# An antibody Fv against a DinB family protein

A lysine in a loop of the target, a DinB family protein from Bacillales, lay where the antibody's heavy and light chains met, touching a proline, a tyrosine and an aspartate. All structures and binding effects described here were computed, and none was measured.

Target sequence: MSVILALTVSFCLTVTHAWLGSFVLSKTSSPLLTKEVIQTMQVGDIERYFQEADRYVEEVIESFTDTFDELIEKEPSWKANGQVIGKTPRQLLIHSITHEFHHKGQIVAMLRLLNHTPENTDILVLE

Starting Fv: VH: EVQLVQSGAEVKKPGSSVKVSCKASGGSFKTYAISWVRQAPGQGLEWMGAILPIYGTPNYAQKFQGRVTITADESTSTAYMELSSLRSEDTAVYYCARDYRSSPVLGYWGQGTLVTVSS VL: NFMLTQPHSVSESPGKTVTISCTRSSGNIRILGVQWYQQRPGSAPTTVIYENNKRFSGVPDRFSGSIDSSSNSASLTISGLKTEDEADYYCQSYDFTSDALIFGGGTKLTVL

Heavy- and light-chain residues carry the prefixes H: and L:, and target residues carry none. Numbering runs sequentially along each chain and follows no antibody scheme.

That lysine was K27. Around it, the heavy chain covered S22, L25, S63, F64 and the stretch from E70 to K79, while the light chain faced helical residues from V37 to Y56. Each mutant was built on and compared with the template, meaning the best design up to that point.

## CDR-L1 near V37

Taken on its own, R to L at position L:30 was predicted to favor binding. The arginine had rested against V37 without forming a salt bridge, and the leucine touched both V37 and E36. A compact nonpolar side chain probably suited this helical surface better than a long, charged one. This mutant became the template.

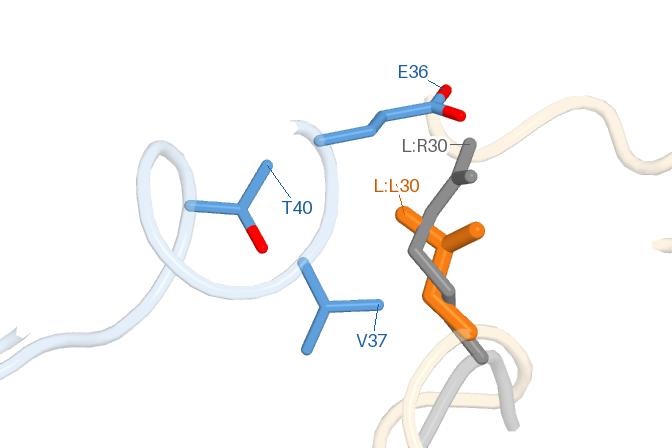
R to L at L:30 beside target E36, V37 and T40, with the old side chain gray, the new one orange and the target residues blue. Throughout, dashed lines are the polar contacts of just the one model drawn; the discussion ignores those that don't recur across predictions.

## The E52 to F64 face and the neighboring loops

The next mutant combined I to V at position H:54 with F to Y at position L:96, and its predicted binding trailed the template's by a wide margin. H:I54 had lain against F64 and I72, and L:F96 against E52, R55 and Y56. The mutant could not be placed reliably on the target. Shortening a hydrophobic contact or burying a new hydroxyl could have been responsible, but the two were not separated.

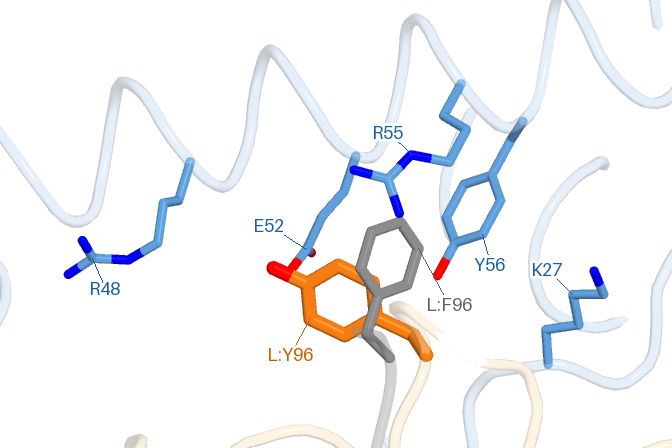
F to Y at L:96, overlaid on the template's pose, with target K27, R48, E52, R55 and Y56.

In terms of predicted binding, R to N at position H:101 was a large step backward. This CDR-H3 arginine had run along E75 and S77 and hydrogen-bonded to the backbone of K79. No trustworthy complex emerged, though asparagine may simply have been too short to cover that loop.

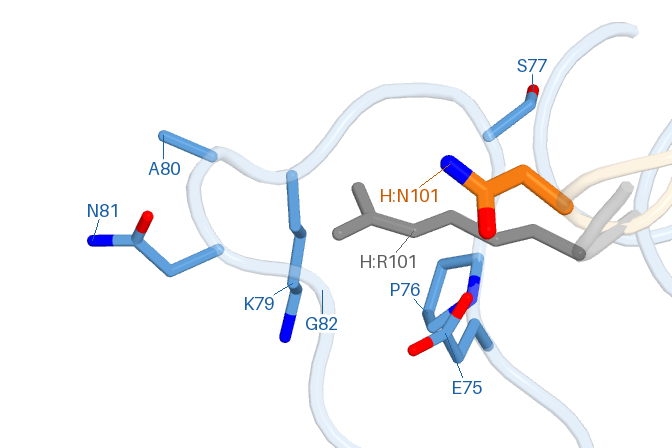
R to N at H:101 beside target E75, P76, S77 and K79.

The binder with K to R at position H:30 and Y to R at position H:55 was a stronger predicted hit than the template. H:R30 preserved the salt bridge to E70. H:R55 retained the tyrosine's contacts with L25, S63 and F64, including the hydrogen bond to S63, and added a salt bridge to E59. That pairing plausibly outweighed the nearby positive charge of K27 and the loss of a hydrogen bond from H:Y32 to the E75 side chain, although neither replacement was tested alone. Both entered the template.

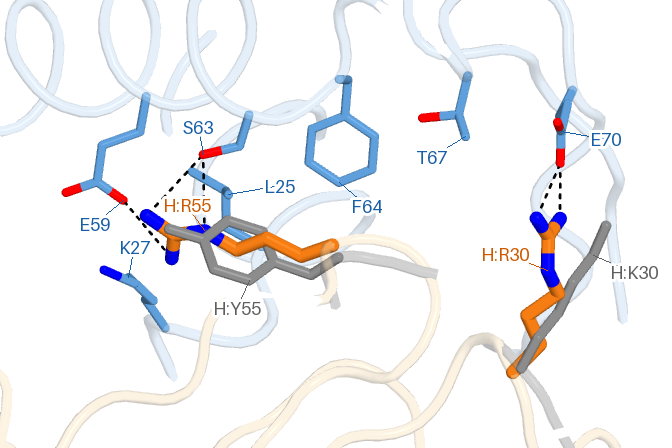
Y to R at H:55 and K to R at H:30, with target K27, E59, S63, F64 and E70.

## The heavy-chain loops around S22 and K74

On its own, S to D at position H:102 appeared to disfavor binding in the prediction. The serine had hydrogen-bonded to S22, S77 and the backbone of E75. Aspartate kept those bonds and pressed against more neighbors, including F23 and P76, while H:I54 picked up I72. However, H:R101 lost its bond to K79. The extra contact may have reflected crowding, with the added cost of burying a charge.

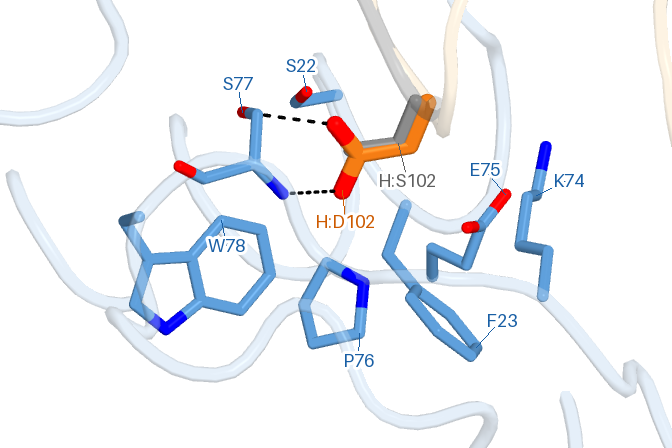
S to D at H:102 among target S22, F23 and K74 to W78.

Computed binding by the mutant with T to E at position H:31 and R to T at position H:55 fell far behind the template's. H:T31 had touched I72 and hydrogen-bonded to E73 and K74 in the target's strand, while H:R55 had paired with E59. No dependable pose was found. Threonine probably could not reach E59, and glutamate may have fitted poorly against the strand, but either could have dominated.

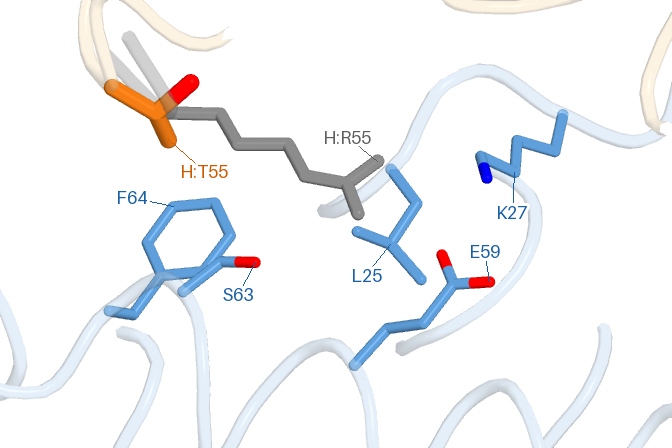
R to T at H:55, overlaid on the template's pose, with target L25, K27, E59, S63 and F64.

For modelled binding, S to R at position H:102 was a major setback. The mutant had no convincing placement, so its contacts were unknown. The space that serine had occupied between S22 and S77 was probably too tight for arginine.

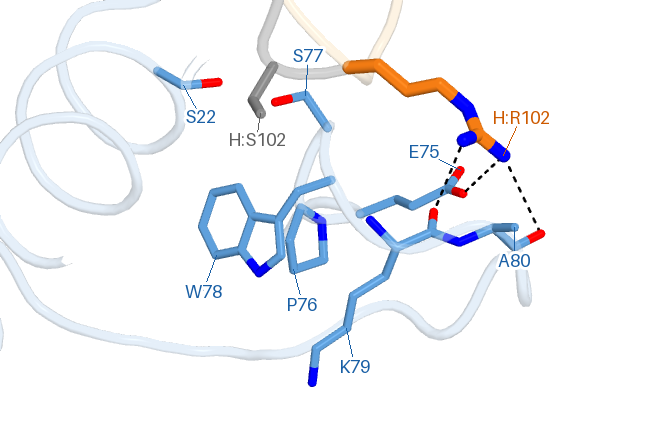
S to R at H:102 with target S22 and E75 to A80.

The binder with S to G at position H:102 and P to T at position H:104 was predicted to be a hit comparable to the template. Glycine kept only the backbone bond to S22, and threonine touched K27 and T28 but not S29. Elsewhere, H:D99 gained a hydrogen bond to S26 and H:I54 reached I72, while H:Y32 lost its bond to the E75 backbone and L:Y94 left K27. Gains and losses may have balanced, so the serine hydroxyl seemed dispensable in this combination. The template stayed unchanged.

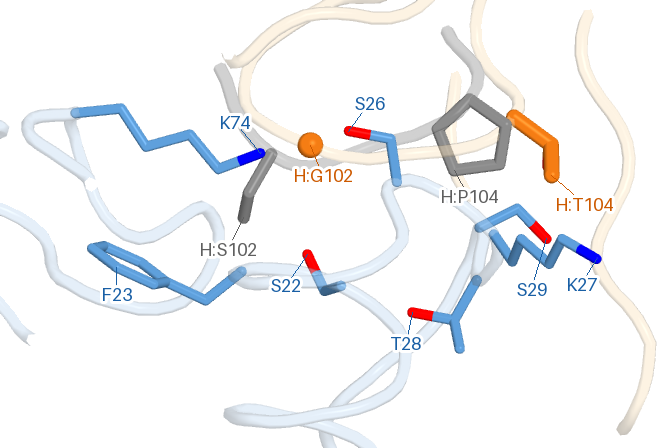
S to G at H:102 and P to T at H:104, with target S22, S26 to S29 and K74.

Taken alone, S to K at position H:102 was predicted to disfavor binding strongly. No reliable structure showed what became of the serine's hydrogen bonds. With residues of either charge faring poorly and glycine tolerated in a pair, the position appeared to need something small and neutral.

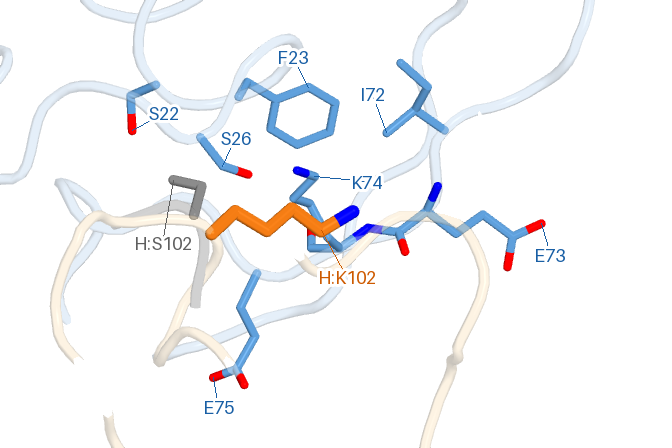
S to K at H:102, overlaid on the template's pose, with target S22, F23, S26 and I72 to E75.

## The flanks near S77, D45 and F64

Predicted binding by the mutant with R to F at position H:101 and I to L at position L:31 resembled the template's. Phenylalanine still covered E75 and S77, without the bond to K79, and leucine met D45 as isoleucine had. L:N28 switched its hydrogen bond from T40 to D45, and L:Y94 gained one to target R55. Set beside the asparagine result, this suggested that bulk at H:101 mattered more than charge, although the light-chain replacement could have masked a loss. Neither was kept.

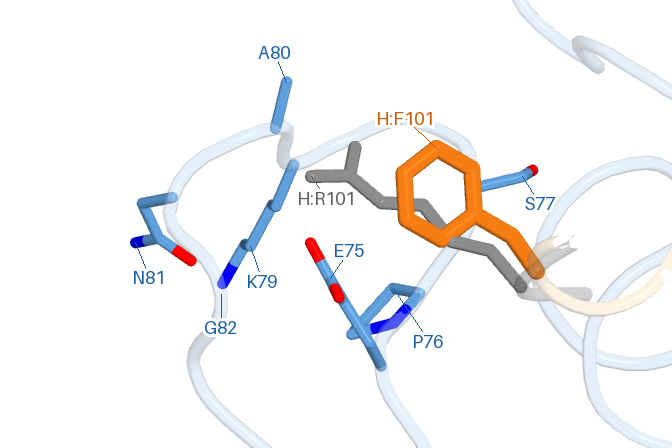
R to F at H:101 beside target E75, P76, S77 and K79.

In terms of expected binding, I to E at position H:54 with N to D at position L:28 was a long step backward. In the template, H:I54 touched F64 and T67, and L:N28 hydrogen-bonded to T40. The mutant's placement was too uncertain to interpret. Putting a carboxylate against the F64 ring was a likely cost, though the aspartate may also have contributed.

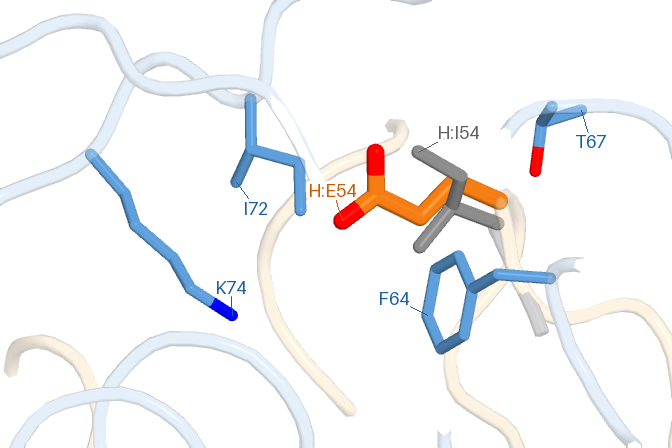
I to E at H:54 with target F64, T67, I72 and K74.

## The patch around L25

The binder with A to F at position H:33 and Y to V at position L:94 was a weaker predicted hit than the template. Alanine had only grazed S26, whereas phenylalanine lay against L25 and S26. Meanwhile, H:L52 lost L25, H:I54 lost F64 and H:R55 lost its bond to S63, as though the ring had pushed CDR-H2 away. Valine also gave up most of the tyrosine's contact with K27, so the cost could not be assigned to one replacement.

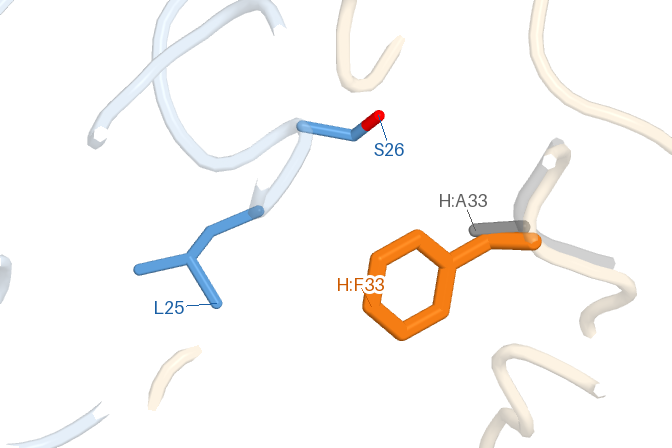
A to F at H:33 beside target L25 and S26.

By itself, L to F at position H:52 was computed to disfavor binding. Phenylalanine kept the leucine's contact with L25 and added V24, while L:N28 lost its bond to T40. These contacts did not clearly explain the decline.

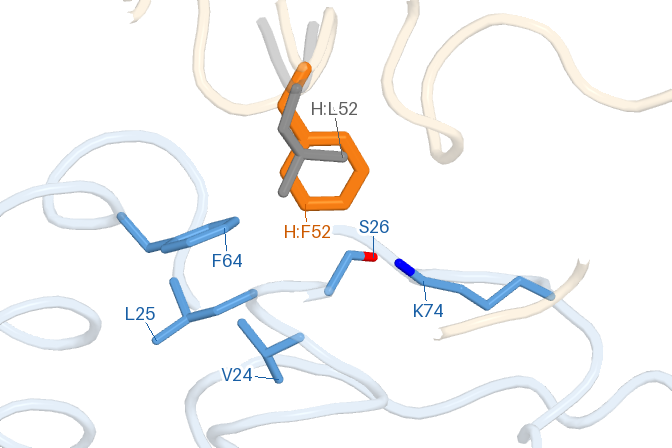
L to F at H:52 with target V24, L25, S26, F64 and K74.

## The helical surface around D45

Predicted binding by the mutant with I to F at position L:31 surpassed that of the template. Isoleucine had touched only D45, whereas the ring spread across V37, M41, D45 and R48. Covering this partly nonpolar surface, which leucine had not spanned, apparently outweighed the lost hydrogen bonds from L:N28 to T40 and from the L:L32 backbone to S29. The replacement was kept.

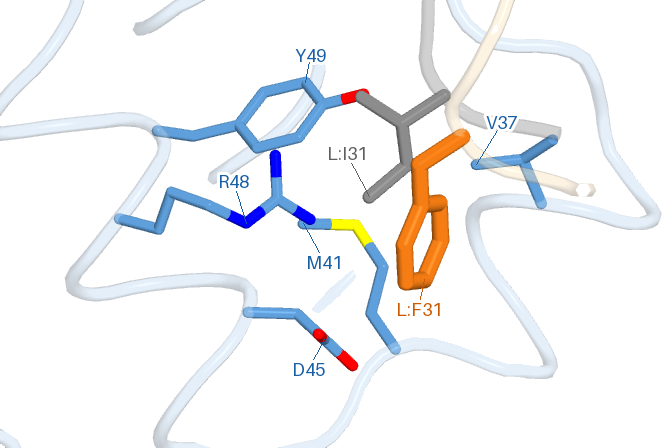
I to F at L:31 with target V37, M41, D45, R48 and Y49.

## The interface as a whole

The best design carried H:R30, H:R55, L:L30 and L:F31. Its predicted binding was far better than that of the starting Fv, and its interface was modelled with moderate confidence.

Final Fv: VH: EVQLVQSGAEVKKPGSSVKVSCKASGGSFRTYAISWVRQAPGQGLEWMGAILPIRGTPNYAQKFQGRVTITADESTSTAYMELSSLRSEDTAVYYCARDYRSSPVLGYWGQGTLVTVSS VL: NFMLTQPHSVSESPGKTVTISCTRSSGNILFLGVQWYQQRPGSAPTTVIYENNKRFSGVPDRFSGSIDSSSNSASLTISGLKTEDEADYYCQSYDFTSDALIFGGGTKLTVL

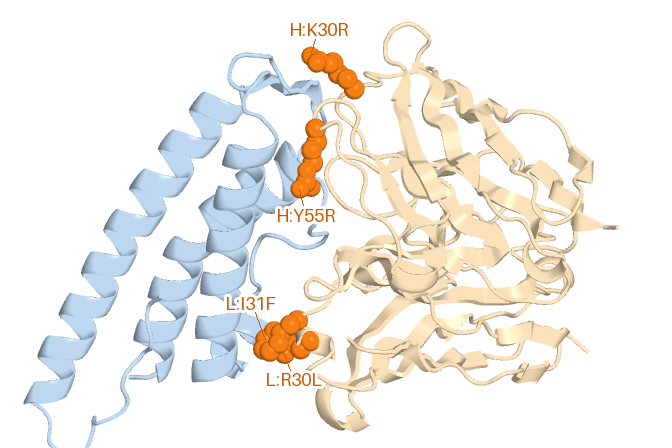
The whole final complex, with the target pale blue, the binder pale orange and the side chains that differ from the start as orange spheres.

On the light chain, the predictions favored nonpolar residues against the target's helices: leucine at L:30 and phenylalanine at L:31. L:Y94 and L:D99 held K27, and L:F96 covered E52, R55 and Y56, although none of these was tested alone.

On the heavy chain, they favored arginines at H:30 and H:55, taken together, facing E70 and E59. The best design also kept aliphatic residues at H:52 and H:54 against L25 and F64, with H:T31 and H:Y32 along the strand around K74. CDR-H3 appeared to need a side chain at H:101 large enough to cover E75 and S77, beside a small, neutral one at H:102.

The predictions argued against larger, charged residues at H:102, asparagine at H:101 and phenylalanine at H:52. Less certainly, because the evidence came from paired replacements, they also discouraged a ring at H:33 and a shorter or acidic residue at H:54.